Researcher: A loop phenylalanine, next to a histidine, stands out at this site on ThiS, a thiamine biosynthesis protein from Anaerococcus. The binder is an antibody Fv, numbered sequentially along each chain.

Target: MVLINGKEVKIKNEISLYEFLKENKFDPHFVAVEVNQELVKRENFKNFLVKDGYKVEVFSFVGGG

Starting design: VH: EVHLVESGGALVKPGGSLKLSCAASGFNFRRAMMSWVRQTPDKRLEWVATIEIINGGTYYPDSVKGQFTISRDNAKNTLYLQMSSLKSEDTAMYYCSIYINITSDYWGQGTSVTVSS VL: DVLMTQTPLSLPVSLGDQASISCKSSQSDDDDDDDFHIEWYLQKPGQSPKLLVYKVSNLASGVPDRFSGSGSGTDFTLKISRVEAEDLGTYYCFQISLDWRAFGGGTKLEIK

How do they meet?

Modeller: Nothing here has been made or assayed, so structures and outcomes alike are computed. I label antibody residues heavy or light; the rest are the target's. That phenylalanine, Phe30, lies against heavy Met33, Tyr99 and Ile102. Light Leu98 nestles among Tyr18, Pro28, His29, Arg42, Phe45 and Lys46, while heavy CDR-H2 reaches Arg42 and Phe59.

Researcher: What does heavy R31T + light L98V do?

Modeller: It is predicted to be deleterious, and the complex cannot be placed reliably. Heavy Arg31 only grazes the target, whereas light Leu98 is well surrounded. A shorter valine may underfill that hollow, though neither mutation is isolated.

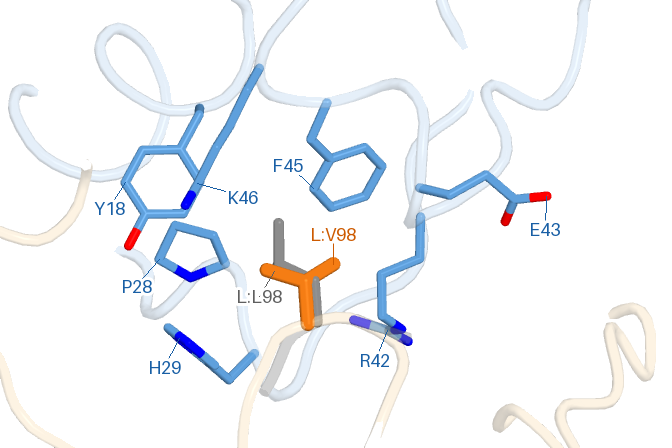
Light L98V near target Tyr18, Pro28 and Phe45, with the old side chain gray, the new one orange and target residues blue. In every panel, a dashed line is a polar contact in that particular model; the discussion ignores those that don't recur across predictions.

Researcher: And heavy Y99R + light L98M?

Modeller: That pair is predicted to be neutral. Heavy Arg99, in CDR-H3, keeps the tyrosine's contact with Phe30. Light Met98, flexible and hydrophobic, retains the leucine's neighbors except Lys46 and forms a backbone hydrogen bond to Arg42.

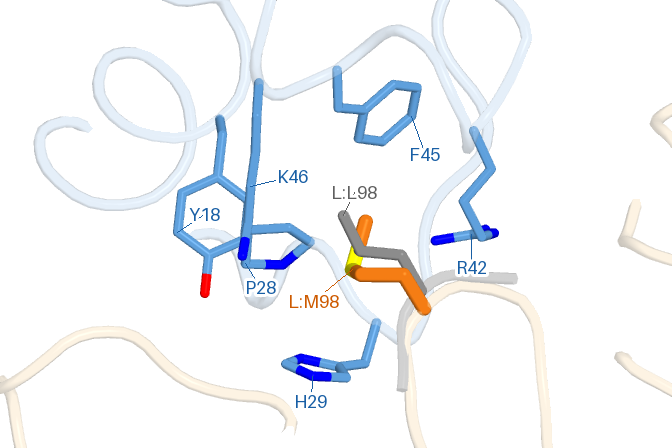
Light L98M among target Tyr18, His29, Arg42 and Phe45.

Researcher: How does heavy R31Q + A32W fare in CDR-H1?

Modeller: It is a poorer predicted binder. Heavy Gln31 stays peripheral, while the tryptophan leans on Phe61, which the alanine only brushes. Heavy Ile54 gains contacts too, so the contacts leave the decline unexplained.

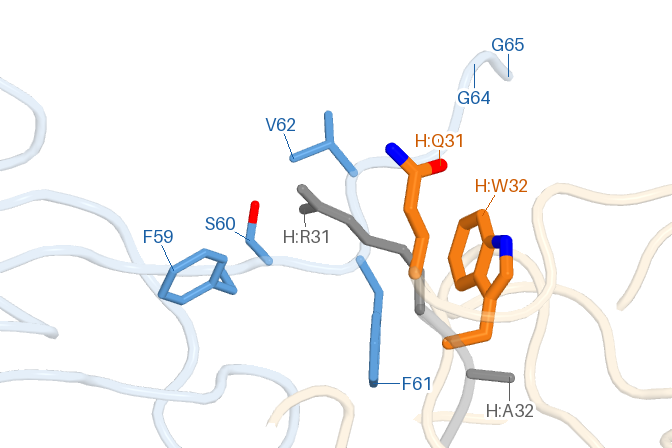
Heavy R31Q + A32W beside target Ser60 and Phe61.

Researcher: What about heavy I54V + light D33G?

Modeller: Predicted binding is essentially unchanged. The smaller valine lets go of Phe59, and the glycine gives up a CDR-L1 salt bridge to Lys22. Neither interaction seems essential.

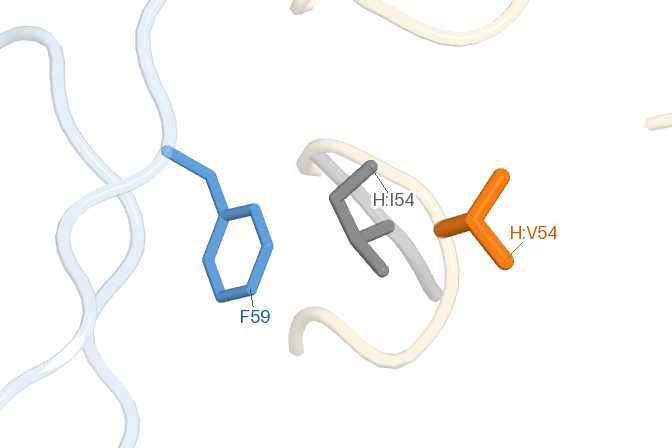
Heavy I54V near target Phe59.

Researcher: Suppose the round is heavy I54L + I100Y.

Modeller: The computed effect is neutral. Leucine meets Phe59 as isoleucine does. Heavy Tyr100, replacing a residue that skims Phe61 and Val62, hydrogen-bonds to the backbone of Gly64 and Gly65. Holding that probably flexible tail may be worth little.

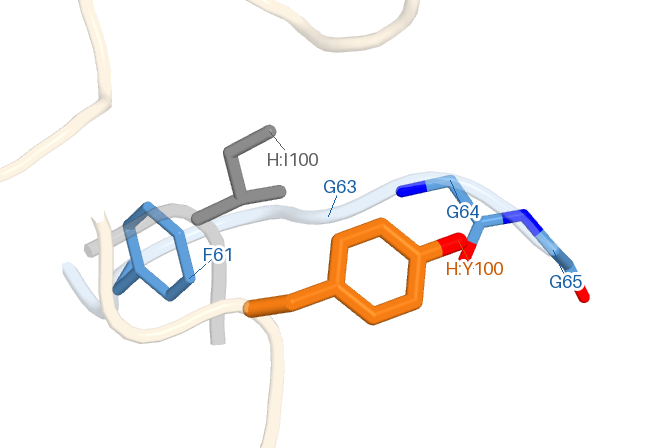
Heavy I100Y with target Phe61, Gly64 and Gly65.

Researcher: What comes of heavy G56K + light S97G?

Modeller: This is computed to be favorable and becomes the current lead. Before and after, heavy 56 only brushes Leu39, and light 97 only brushes His29. Around them, heavy Ala32 and Ile100 settle against Phe61, and light Ile96 replaces heavy Ile102 on Phe30. The benefit may come from loops resettling.

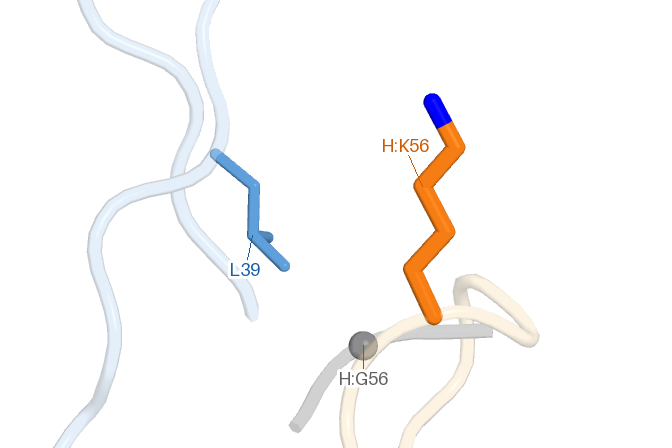
Heavy G56K beside target Leu39.

Researcher: On that lead, heavy I100Y + N101G?

Modeller: It is predicted to be neutral. The tyrosine rests on Phe61 just as the isoleucine does, and the glycine, replacing an unengaged asparagine, merely grazes Phe30 and Phe61.

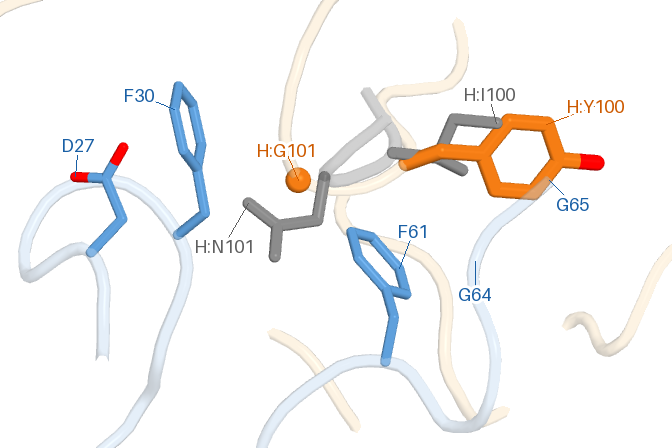
Heavy I100Y + N101G near target Phe30 and Phe61.

Researcher: How about heavy T58Q + Y99R?

Modeller: That design is predicted to bind more tightly, and both mutations carry forward. Heavy 58 has no lasting contact either way. Heavy Arg99 spans Phe30 and Phe61, where tyrosine meets only Phe30, and heavy Ile102 returns to Phe30. Arginine's long chain and flat, charged tip can suit aromatic rings, but its earlier pairing is predicted to be neutral, so the credit is uncertain.

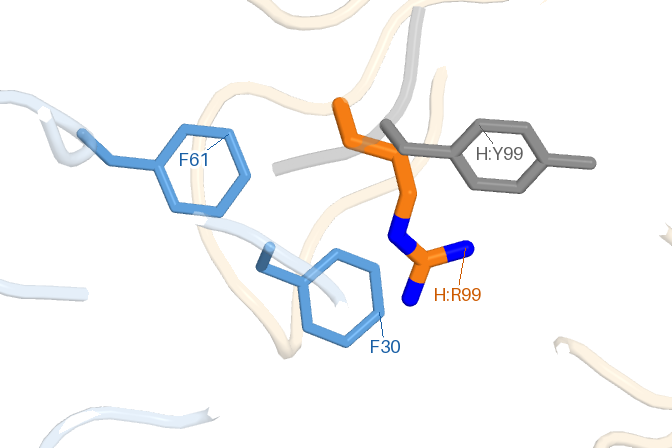
Heavy Y99R with target Phe30 and Phe61.

Researcher: What happens with heavy R99H + light D29F?

Modeller: The pair is computed to be unfavorable. The shorter histidine keeps Phe30 but loses Phe61, although other heavy residues move onto it. Light Phe29 loses the aspartate's backbone hydrogen bond to Lys46 and finds no stable partner. Either loss could matter.

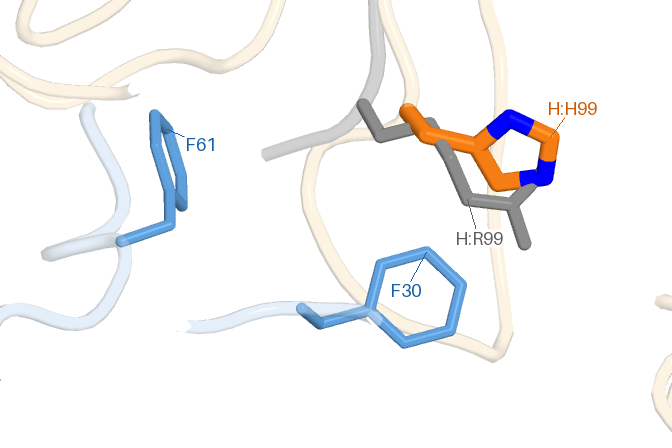
Heavy R99H beside target Phe30 and Phe61.

Researcher: And light L98E + R101Y, in CDR-L3?

Modeller: It is predicted to be strongly deleterious, with no dependable binding arrangement. Light Arg101 only skims His29, so I suspect the glutamate: burying a charge beside Tyr18, Pro28 and Phe45 should be costly. The tyrosine may share the blame.

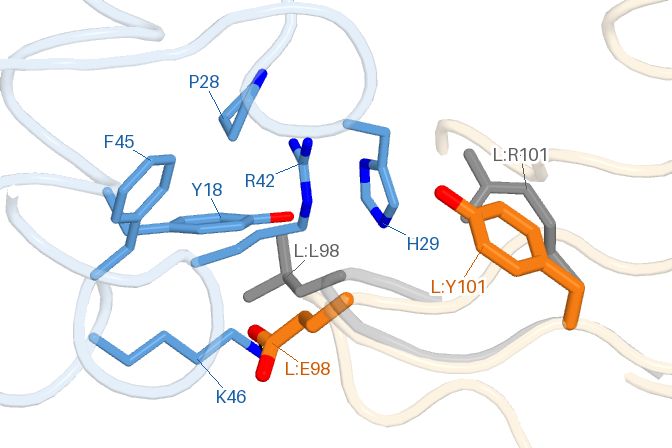
Light L98E + R101Y around target Tyr18, Pro28, His29 and Phe45.

Researcher: Where does heavy Y59R + light D30Y land?

Modeller: It is predicted to bind more weakly. Heavy Tyr59 lies along Arg42; arginine there gains a salt bridge to Glu43 but puts positive charge beside Arg42, which may offset it. Light Tyr30 trades the aspartate's hydrogen bond to His29 for a backbone one to Lys46, and light Leu98 loses its bond to Arg42.

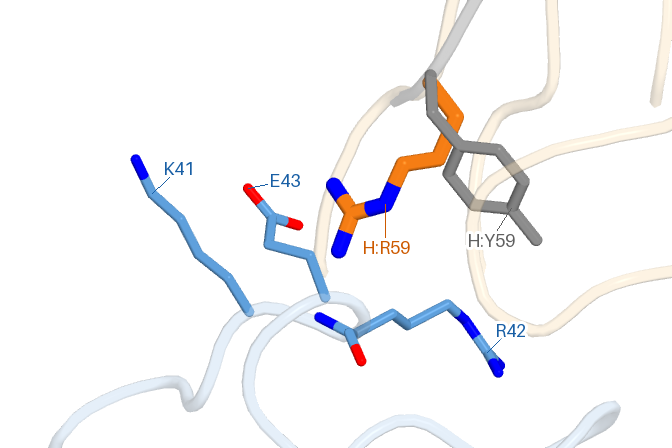
Heavy Y59R near target Arg42 and Glu43.

Researcher: What does heavy E52D + I54S give?

Modeller: A better predicted binder, which becomes the current lead. The aspartate gives up the glutamate's salt bridge to Arg42 and sits against Leu39. The serine leaves Phe59, which heavy Arg31 takes over, while heavy Met33 moves to Arg42 and heavy Ile53 reaches Ala32. Smaller side chains plausibly let CDR-H2 fit the target's strands better.

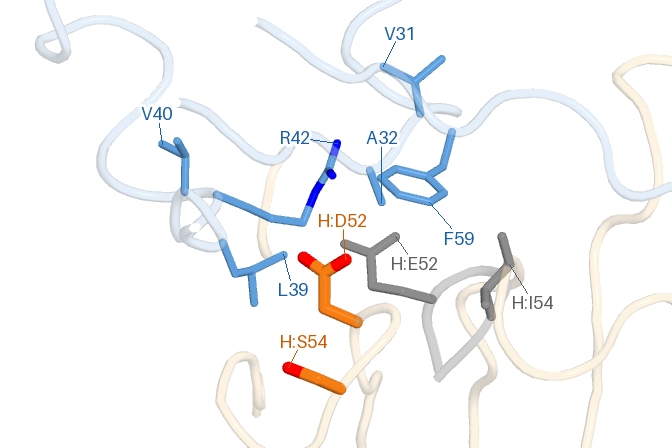
Heavy E52D + I54S with target Leu39, Arg42 and Phe59.

Researcher: Then heavy D52E + K56G?

Modeller: Restoring these starting residues is computed to be unfavorable. The Arg42 salt bridge returns, but heavy Arg31 loses Phe59, heavy Met33 loses Arg42 and heavy Ile53 loses Glu34. Heavy 56 remains marginal, near Leu39. The surrounding fit may matter more than that charge pair.

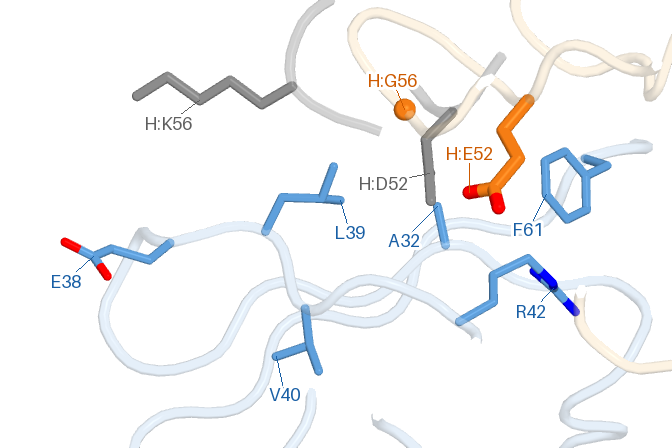
Heavy D52E + K56G near target Leu39 and Arg42.

Researcher: What of light D33E + L98M?

Modeller: Predicted binding holds about level. The glutamate drops the Lys22 salt bridge, which again looks dispensable. Methionine keeps the leucine's backbone bond to Arg42 and its neighbors other than Lys46, so the hollow apparently accepts either.

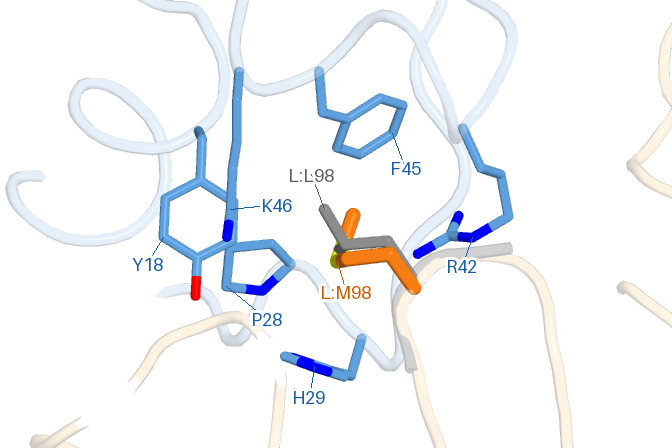
Light L98M amid target Tyr18, Pro28, Arg42 and Phe45.

Researcher: And heavy N28F + D52L?

Modeller: This is a far poorer predicted binder. Heavy Phe28 reaches Val62, where asparagine has no lasting contact. Heavy Leu52 lies against Arg42 instead of Leu39, and heavy Ile53 loses Glu34 and Leu39. Extra bulk at heavy 52 may displace the loop, though the phenylalanine's share is unknown.

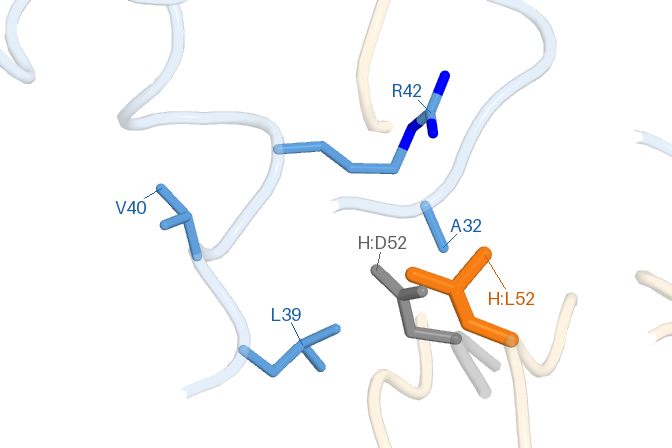
Heavy D52L near target Leu39 and Arg42.

Researcher: Which design comes out best overall?

Modeller: The one carrying heavy E52D + I54S + G56K + T58Q + Y99R and light S97G. It is a far better predicted binder than the start, with a confidently modelled interface.

Final design: VH: EVHLVESGGALVKPGGSLKLSCAASGFNFRRAMMSWVRQTPDKRLEWVATIDISNKGQYYPDSVKGQFTISRDNAKNTLYLQMSSLKSEDTAMYYCSIRINITSDYWGQGTSVTVSS VL: DVLMTQTPLSLPVSLGDQASISCKSSQSDDDDDDDFHIEWYLQKPGQSPKLLVYKVSNLASGVPDRFSGSGSGTDFTLKISRVEAEDLGTYYCFQIGLDWRAFGGGTKLEIK

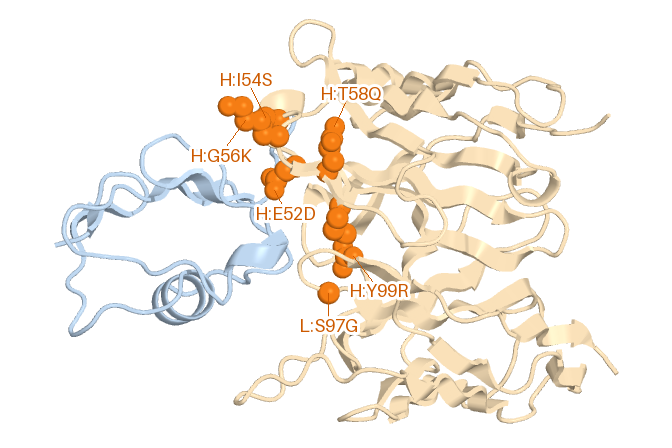
The whole final complex, with the target pale blue, the binder pale orange and side chains that differ from the start as orange spheres.

Researcher: So what does this target want from a binder?

Modeller: The predictions favor leucine or methionine at light 98, in the hollow by Tyr18, Pro28 and Phe45. They favor covering Phe30 with heavy Arg99 and Ile102 and light Ile96 and His37, the last also hydrogen-bonding to Asp27. In CDR-H2 they favor small, polar residues at heavy 52 and 54, hydrophobic heavy Ile53 against Ala32, Leu39 and Phe59, and heavy Tyr59 along Arg42.

Since mutations come in pairs, the cautions are inferences: avoid valine or glutamate at light 98, bulk at heavy 32 or 52, and positive charge at heavy 59. Salt bridges to Lys22 and hydrogen bonds to the glycine tail bring little predicted benefit.